# Reading a nanobody interface with a DUF2917 protein

The target, a DUF2917 domain-containing protein from unclassified Roseateles: MNTASIDAQELALPRRGPVQHLDCEAGAAAELLVLEGRVWLTREGWLDDHFLAAGERWTVAGPARLHVSADGGDAALLALRRRSG

The starting nanobody: EVQLVESGGGLVQPGGSLRLSCAASGVTSRKNAWGWFRQAPGKGREFVATHTYLDGGPRTNYADSVKGRFTISRDNAGNSVYLQMNSLRAEDTAVYYCLFLERLDPVLGRVKEYWGQGTQVTVSS

Co-folded model of the target and the binder:
Amino acid sequence: MNTASIDAQELALPRRGPVQHLDCEAGAAAELLVLEGRVWLTREGWLDDHFLAAGERWTVAGPARLHVSADGGDAALLALRRRSG
Amino acid sequence: EVQLVESGGGLVQPGGSLRLSCAASGVTSRKNAWGWFRQAPGKGREFVATHTYLDGGPRTNYADSVKGRFTISRDNAGNSVYLQMNSLRAEDTAVYYCLFLERLDPVLGRVKEYWGQGTQVTVSS
Repeated sequence: MNTASIDAQELALPRRGPVQHLDCEAGAAAELLVLEGRVWLTREGWLDDHFLAAGERWTVAGPARLHVSADGGDAALLALRRRSG
Repeated sequence: EVQLVESGGGLVQPGGSLRLSCAASGVTSRKNAWGWFRQAPGKGREFVATHTYLDGGPRTNYADSVKGRFTISRDNAGNSVYLQMNSLRAEDTAVYYCLFLERLDPVLGRVKEYWGQGTQVTVSS
């Protein structure tokens, strides 16, 4: 029996691409894992900027709206995992 | 259903080499993402290396602590990933985990995330 799989979403952030939005509903959580490149991340309504490099994780409890884009002049790739409850 | 099988860990002296393997069975897509992470006792899981595809081509990334010593690669069929570890040091001692992201729907970005059971690497005299 393999290790249990986790449903997730892969999100490619193009070089110089638009800021993309990720929503996390109340009662849920989201975890981001950066696979390639560097990601600039902010949370709507909050002043903190977060810069994530390959291998780094970031987690938030909903409700939240996140803004993500590639940072550093190259494309980025991340995996997004959501959990209800 | 994908199943991951990790192998290649063991006990090795400082300066030695090991090659870790992770094989995925049941894979239907060729441009999946792979990674190696490690966890030493009392520490969090640490990034080691990734092999991904972005902008139409393969990409590799390494943690600074392993650059020049470790090489991630995969076989031509895309069913296995390897970590060649050279010039091993005591601080490389950890359980090494294979990460596999199987791409299910490239339009929606839907993937399944798999982690291996881990293989122990011990670098000691």

The site includes a target strand running from Ile6 to Glu10, a hydrophobic patch around Leu33, Leu35 and Leu77, and the acidic residues Glu36 and Asp74. The nanobody's CDR3 loop pairs with the strand, while CDR2 lies against the patch and the acidic pair. Residues are numbered sequentially along each chain, without an antibody numbering scheme.

All structures and outcomes here are computed, and none has been confirmed by experiment. Every substitution is in the binder, and each mutant is compared with the parent sequence, meaning the best design up to that point.

## 1. Tyrosine 114 to glycine

Tyr114 in CDR3 rests against the target's Ser5. Does changing it to glycine damage the interface?

Yes, binding likely suffers badly, and the parent sequence stays. The mutant has no reliable modelled placement on the target. Glycine removes the ring and loosens the backbone, either of which could unsettle the end of the paired strand.

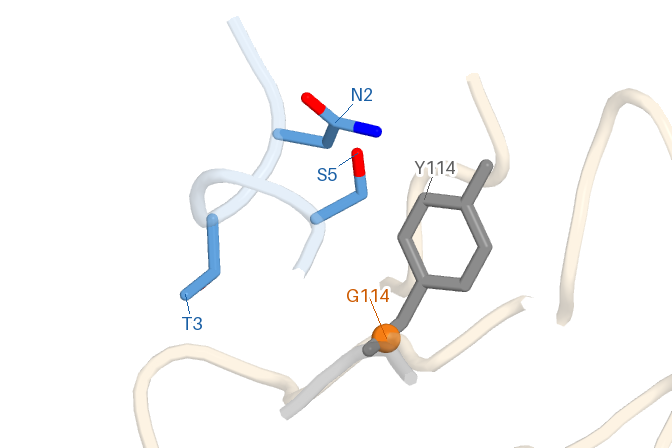
Tyrosine 114 to glycine near the target's Asn2, Thr3 and Ser5, with the old side chain gray, the new one orange and target residues blue. In every panel, a dashed line is a polar contact in that particular model; some don't hold up in repeat predictions, and the text doesn't count them.

## 2. Tyrosine 53 to glycine

Tyr53 in CDR2 only grazes the target's Leu77. How would binding shift with glycine here?

It would probably not shift, and the substitution is not kept. Gly53 makes no lasting contact. The binder's Leu54 loses its packing on the target's Glu36, Ala75 and Ala76, but Thr52 gains a hydrogen bond to Glu36, and Glu113 now touches the target's Ala8. These changes may offset one another.

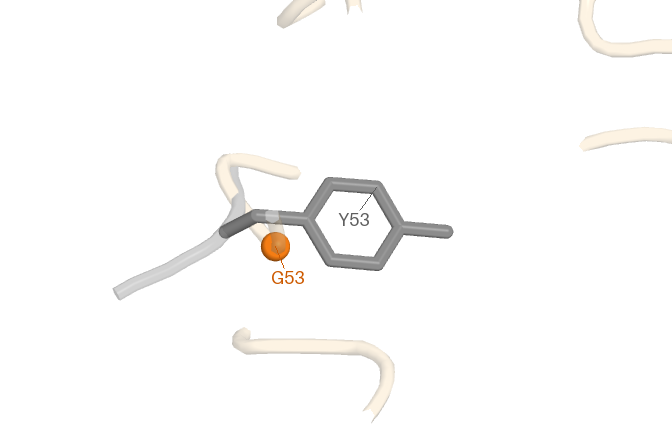
Tyrosine 53 to glycine, with no target residue near enough to be drawn.

## 3. Leucine 54 to lysine

Leu54 in CDR2 packs against the target's Glu36, Ala75, Ala76 and Leu77. Where should a lysine mutant rank against the parent sequence?

Far below it in predicted binding, so leucine stays. No convincing complex emerges. Although acidic residues are close, the leucine sits on a largely nonpolar surface, where a charged side chain is probably costly to bury.

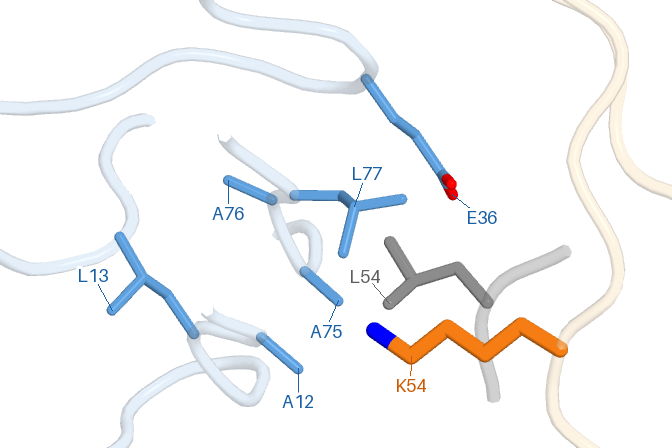
Leucine 54 to lysine among the target's Ala12, Leu13, Glu36, Ala75, Ala76 and Leu77.

## 4. Threonine 50 to serine and glycine 109 to arginine

Thr50 in CDR2 hydrogen-bonds to the backbone of the target's Leu35, and Gly109 in CDR3 pairs backbone to backbone with the target's Glu10. How would you rate serine and arginine in their places?

Very harmful to binding, most likely, and both are dropped. The mutant's position on the target is uncertain. Serine lacks a methyl group that may orient the hydroxyl, and arginine adds bulk and positive charge beside the strand, but their effects cannot be separated.

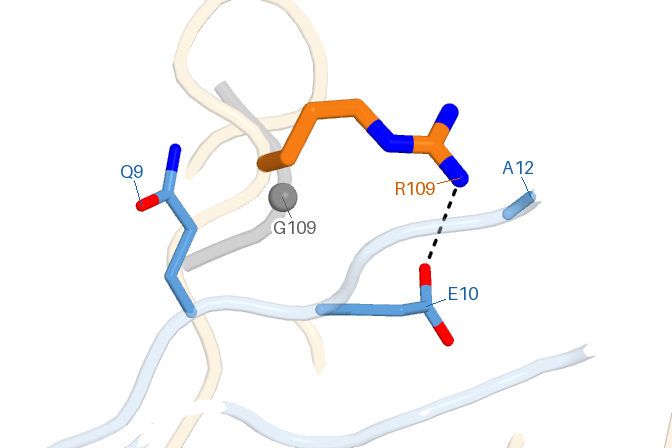
Glycine 109 to arginine beside the target's Gln9, Glu10 and Ala12.

## 5. Valine 111 to isoleucine and glutamate 113 to aspartate

In CDR3, Val111 forms a backbone hydrogen bond with the target's Ala8 and packs on Ala8, Gln9 and Glu10. Glu113 pairs with and packs on the target's Ile6. Which way does affinity move with these two substitutions?

Sharply downward, by prediction, so neither is kept. No dependable arrangement is found. Isoleucine may crowd the strand, or aspartate, which generally favors strands less than glutamate, may weaken the pairing.

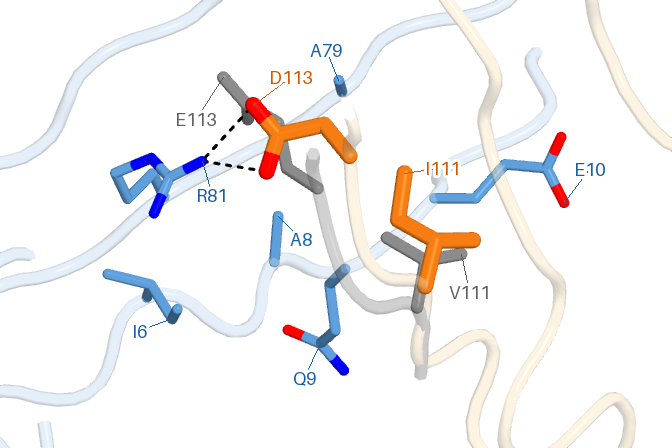
Valine 111 to isoleucine and glutamate 113 to aspartate, with the target's Ile6, Ala8, Gln9, Glu10, Ala79 and Arg81.

## 6. Threonine 50 to isoleucine and arginine 59 to threonine

Thr50 bonds to the backbone of the target's Leu35, while Arg59 in CDR2 forms salt bridges with the target's Glu36 and Asp74. Does this mutant enhance binding?

No, predicted binding is greatly diminished, and the parent sequence stands. The mutant fails to settle on the site. Isoleucine has no hydroxyl and threonine has no charge, so either lost polar interaction could be responsible.

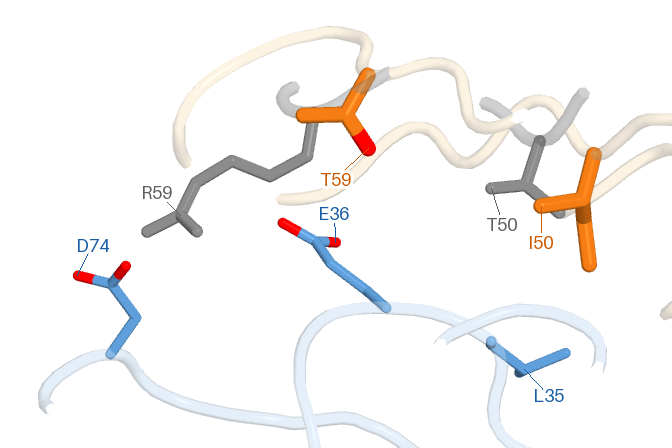
Threonine 50 to isoleucine and arginine 59 to threonine near the target's Leu35, Glu36 and Asp74.

## 7. Valine 111 to phenylalanine

Val111 lies along the target's Ala8, Gln9 and Glu10. Would phenylalanine there hurt the interface?

Yes, binding likely suffers severely, and valine remains. The complex cannot be modelled with confidence. An aromatic ring is probably too large to fit while the two backbones stay close enough to pair.

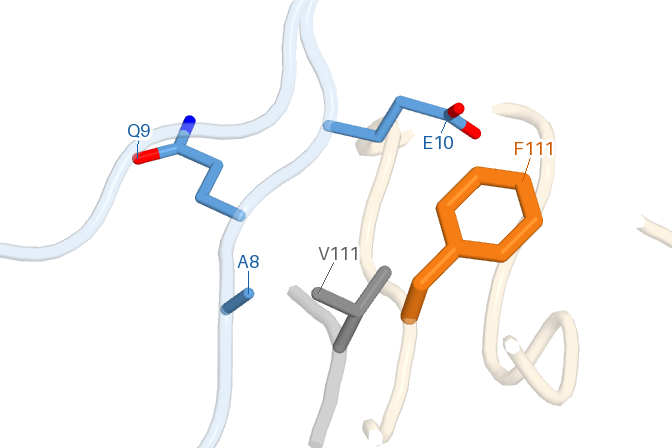
Valine 111 to phenylalanine beside the target's Ala8, Gln9 and Glu10.

## 8. Lysine 112 to glutamate

Lys112 in CDR3 touches the target's Ser5 and forms a salt bridge with its Asp7. How would binding respond to glutamate?

It would likely weaken a great deal, so the substitution is discarded. The mutant finds no clear seat on the target. Reversing the charge presumably turns attraction to Asp7 into repulsion.

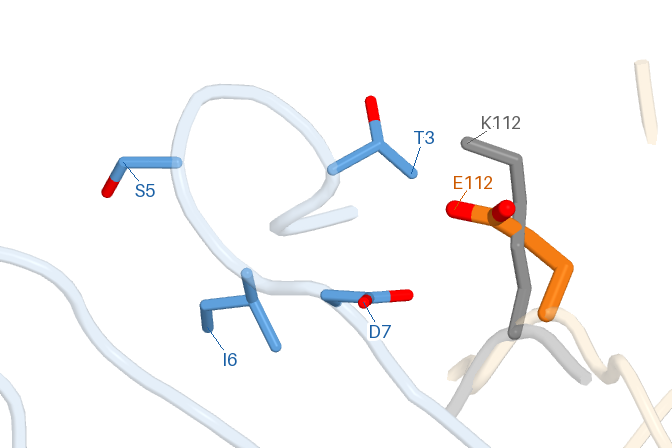
Lysine 112 to glutamate near the target's Thr3, Ser5, Ile6 and Asp7.

## 9. Leucine 101 to phenylalanine

Leu101 in CDR3 packs on the target's Leu35. How should a phenylalanine mutant rank against the parent sequence?

Above it in predicted binding, and this mutant becomes the parent sequence. Phe101 keeps the Leu35 contact and also reaches the target's Ala79. The ring probably covers more of the hydrophobic patch, using room left by alanine's small side chain.

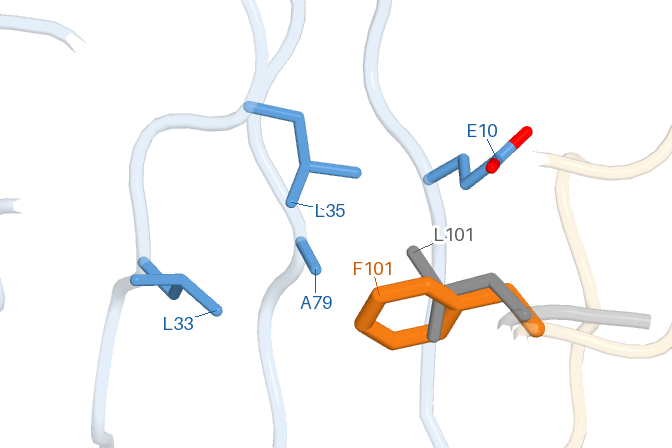
Leucine 101 to phenylalanine with the target's Glu10, Leu33, Leu35 and Ala79.

## 10. Phenylalanine 101 to tyrosine and glycine 109 to glutamate

Phe101 covers the target's Leu35 and Ala79, and Gly109 pairs with the backbone of its Glu10. What is your verdict on this pair of substitutions?

Neutral for binding, most likely, and the parent sequence is retained. Tyr101 touches the same residues as phenylalanine. Glu109 preserves the backbone bond, adds a hydrogen bond to the target's Gln9 and packs on its Leu11. Position 109 can apparently hold a side chain, though the added contacts bring no net gain.

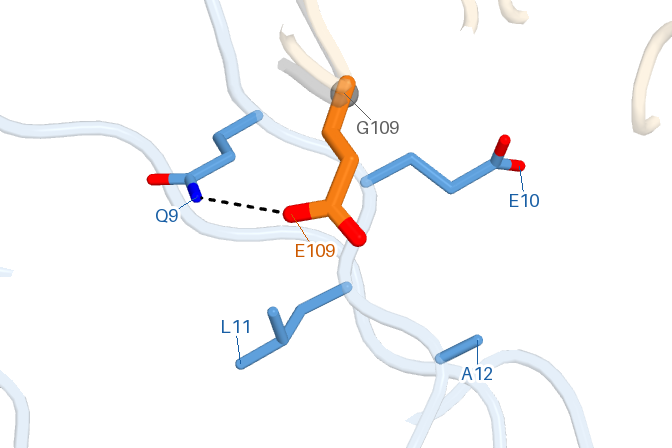
Glycine 109 to glutamate beside the target's Gln9, Glu10, Leu11 and Ala12.

## 11. Lysine 112 to tyrosine

Lys112 still contacts the target's Ser5 and Asp7. In which direction does tyrosine move the affinity?

Steeply downward, as modelled, so lysine stays. No trustworthy complex forms in the prediction. Tyrosine is uncharged, which suggests that losing the salt bridge is costly even without repulsion, although its bulk may also matter.

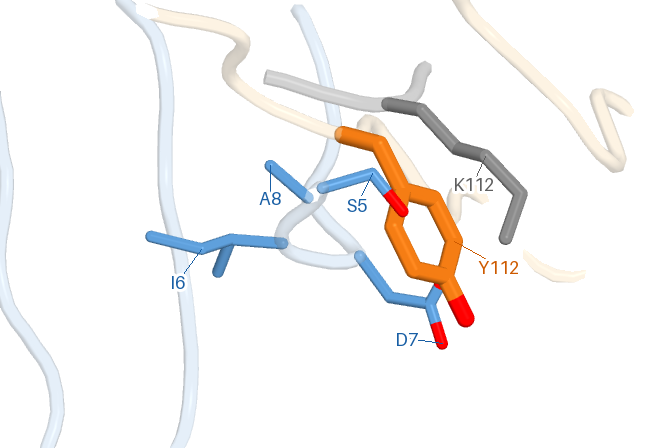
Lysine 112 to tyrosine along the target's Ser5, Ile6, Asp7 and Ala8.

## 12. Leucine 54 to valine and glutamate 113 to aspartate

In the current parent sequence, Leu54 packs on the target's Ala12, Ala75, Ala76 and Leu77. Glu113 pairs with the target's Ile6 and forms a salt bridge with its Arg81. Is binding enhanced when both side chains are shortened?

No, it is expected to be much diminished, and neither substitution survives. The binder's placement becomes unclear. Either shorter side chain may fall short of its partners. Asp113 has now appeared in two poorly ranked mutants, making it a suspect, but never on its own.

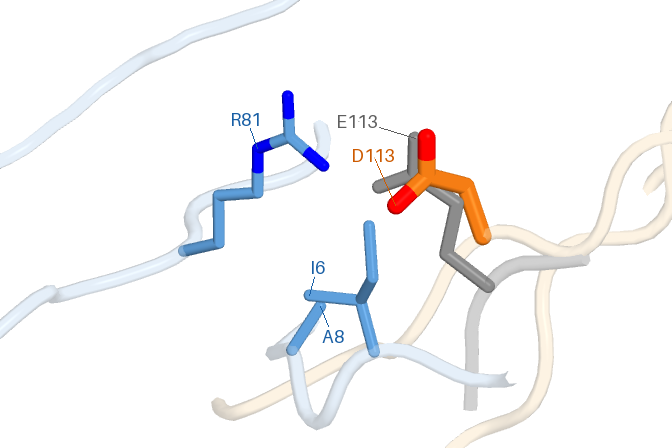
Glutamate 113 to aspartate near the target's Ile6, Ala8 and Arg81.

## 13. Threonine 52 to valine and arginine 103 to lysine

Thr52 in CDR2 packs on the target's Leu35 and Leu77, and Arg103 in CDR3 forms a salt bridge with its Glu10. Do these substitutions damage the interface?

No, they likely benefit binding, and both enter the parent sequence. Val52 keeps both leucine contacts and adds the target's Glu36, while Lys103 maintains the salt bridge. Trading a hydroxyl for a methyl group plausibly suits the leucines, but the gain belongs to the pair.

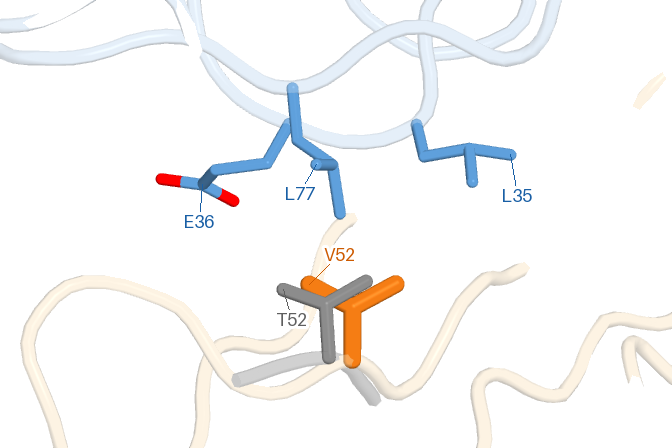
Threonine 52 to valine against the target's Leu35, Glu36 and Leu77.

## 14. Phenylalanine 101 to glutamate and valine 111 to tryptophan

Phe101 sits on the target's Leu35 and Ala79, and Val111 on its Ala8 to Glu10 stretch. How would binding shift with both replaced?

It would likely weaken drastically, so the parent sequence is unchanged. The mutant lacks a credible bound position. Glutamate puts a charge on the hydrophobic patch, and tryptophan is even larger than the phenylalanine tried at 111. Either could be enough.

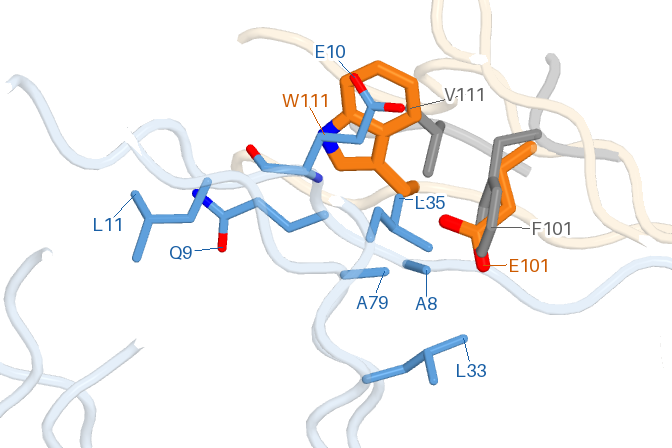
Phenylalanine 101 to glutamate and valine 111 to tryptophan, with the target's Ala8 to Leu11, Leu33, Leu35 and Ala79.

## 15. Lysine 31 to aspartate, alanine 33 to proline and aspartate 105 to asparagine

Lys31 in CDR1 and Asp105 in CDR3 make no consistent target contact, while Ala33 in CDR1 brushes the target's Glu10 and Leu35. Where does this triple mutant rank?

Above the parent sequence in predicted binding, and all three substitutions carry forward. Pro33 packs on Leu35, while Asp31 and Asn105 still have no steady partner. The binder's Leu108 loses a backbone hydrogen bond to the target's Gln9, and Val111 loses its packing on Glu10. Proline may add packing and stiffen the loop, but the contacts do not settle which substitution helps.

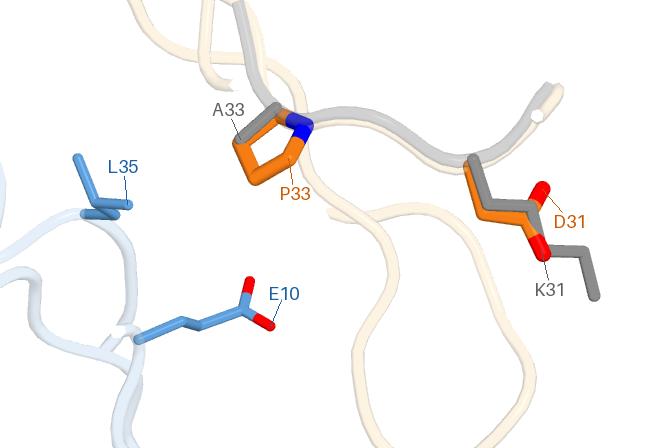
Alanine 33 to proline and lysine 31 to aspartate, with the target's Glu10 and Leu35.

## 16. Lysine 112 to arginine

Lys112 lies against the target's Ser5 and pairs its charge with Asp7. How would you rate arginine here?

Neutral for binding, most likely, and lysine is retained. Arg112 keeps both interactions, and the binder's Val111 regains its contact with the target's Glu10. Taken with the glutamate and tyrosine mutants, this suggests that positive charge is what the position needs.

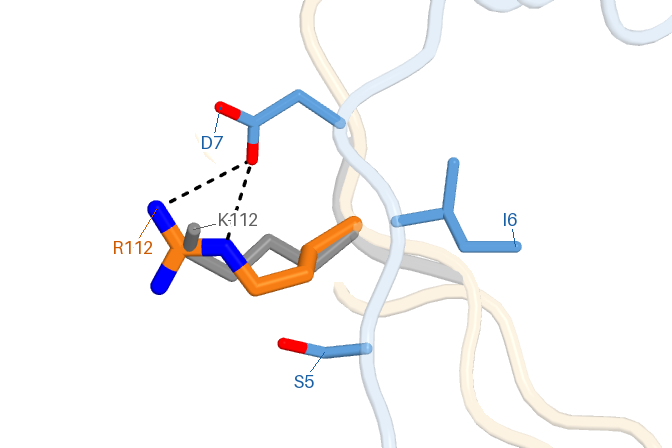
Lysine 112 to arginine beside the target's Ser5, Ile6 and Asp7.

## 17. Glycine 57 to glutamate

Gly57 in CDR2 has no lasting contact with the target. Which way does affinity move with glutamate?

Nowhere; it is predicted to stay about where it is, and glycine remains. Glu57 finds no steady partner either, probably because it lies outside the interface.

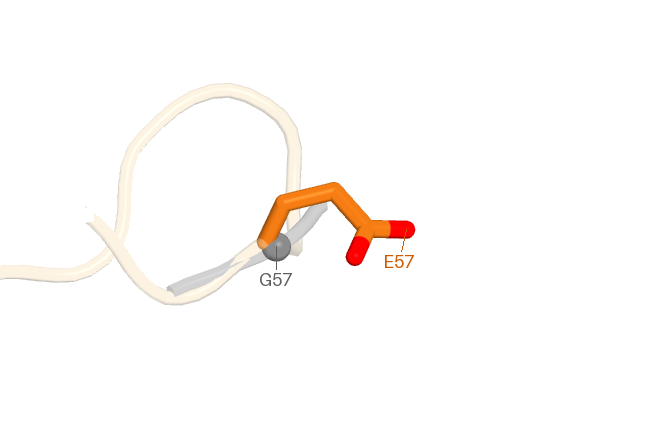
Glycine 57 to glutamate, with no target residue close enough to show.

## What this target wants from a binder

The best design overall: EVQLVESGGGLVQPGGSLRLSCAASGVTSRDNPWGWFRQAPGKGREFVATHVYLDGGPRTNYADSVKGRFTISRDNAGNSVYLQMNSLRAEDTAVYYCLFFEKLNPVLGRVKEYWGQGTQVTVSS

It differs from the start at Asp31, Pro33, Val52, Phe101, Lys103 and Asn105. Its predicted binding is far better than the starting nanobody's, with moderate confidence in the modelled interface.

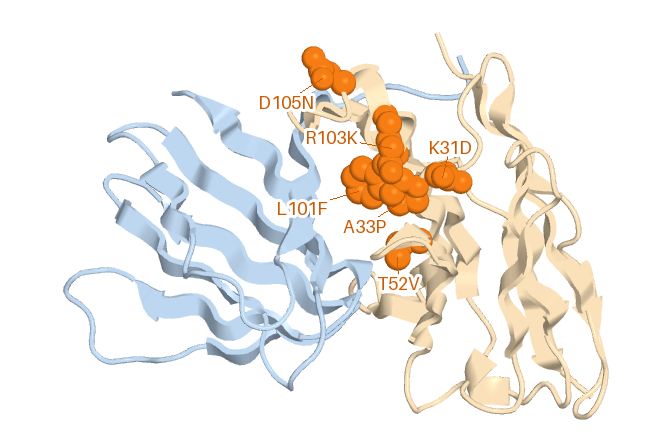
The whole final complex, with the target pale blue, the binder pale orange and the side chains that differ from the start as orange spheres.

Along the target's Ile6 to Glu10 strand, the predictions favor backbone pairing through binder positions 109, 111 and 113. They favor a compact valine at 111, lysine or arginine at 112 facing Asp7, and tyrosine at 114. The best design also keeps Glu113 opposite the target's Arg81 and a positive charge at 103 opposite Glu10.

On the target's hydrophobic patch, they favor an aromatic ring at 101 spanning Leu35 and Ala79, with leucine at 54 nearby. Val52 and Pro33 add nonpolar packing, though each arrives with other substitutions. Thr50, bonded to the target's Leu35 backbone, and Arg59, bridging its Glu36 and Asp74, look worth preserving, but neither is tested alone.

The predictions argue most clearly against a large ring at 111, loss of positive charge at 112, lysine at 54 and glycine at 114, and more tentatively against aspartate at 113. Positions 53 and 57, which contribute little direct contact, appear more forgiving.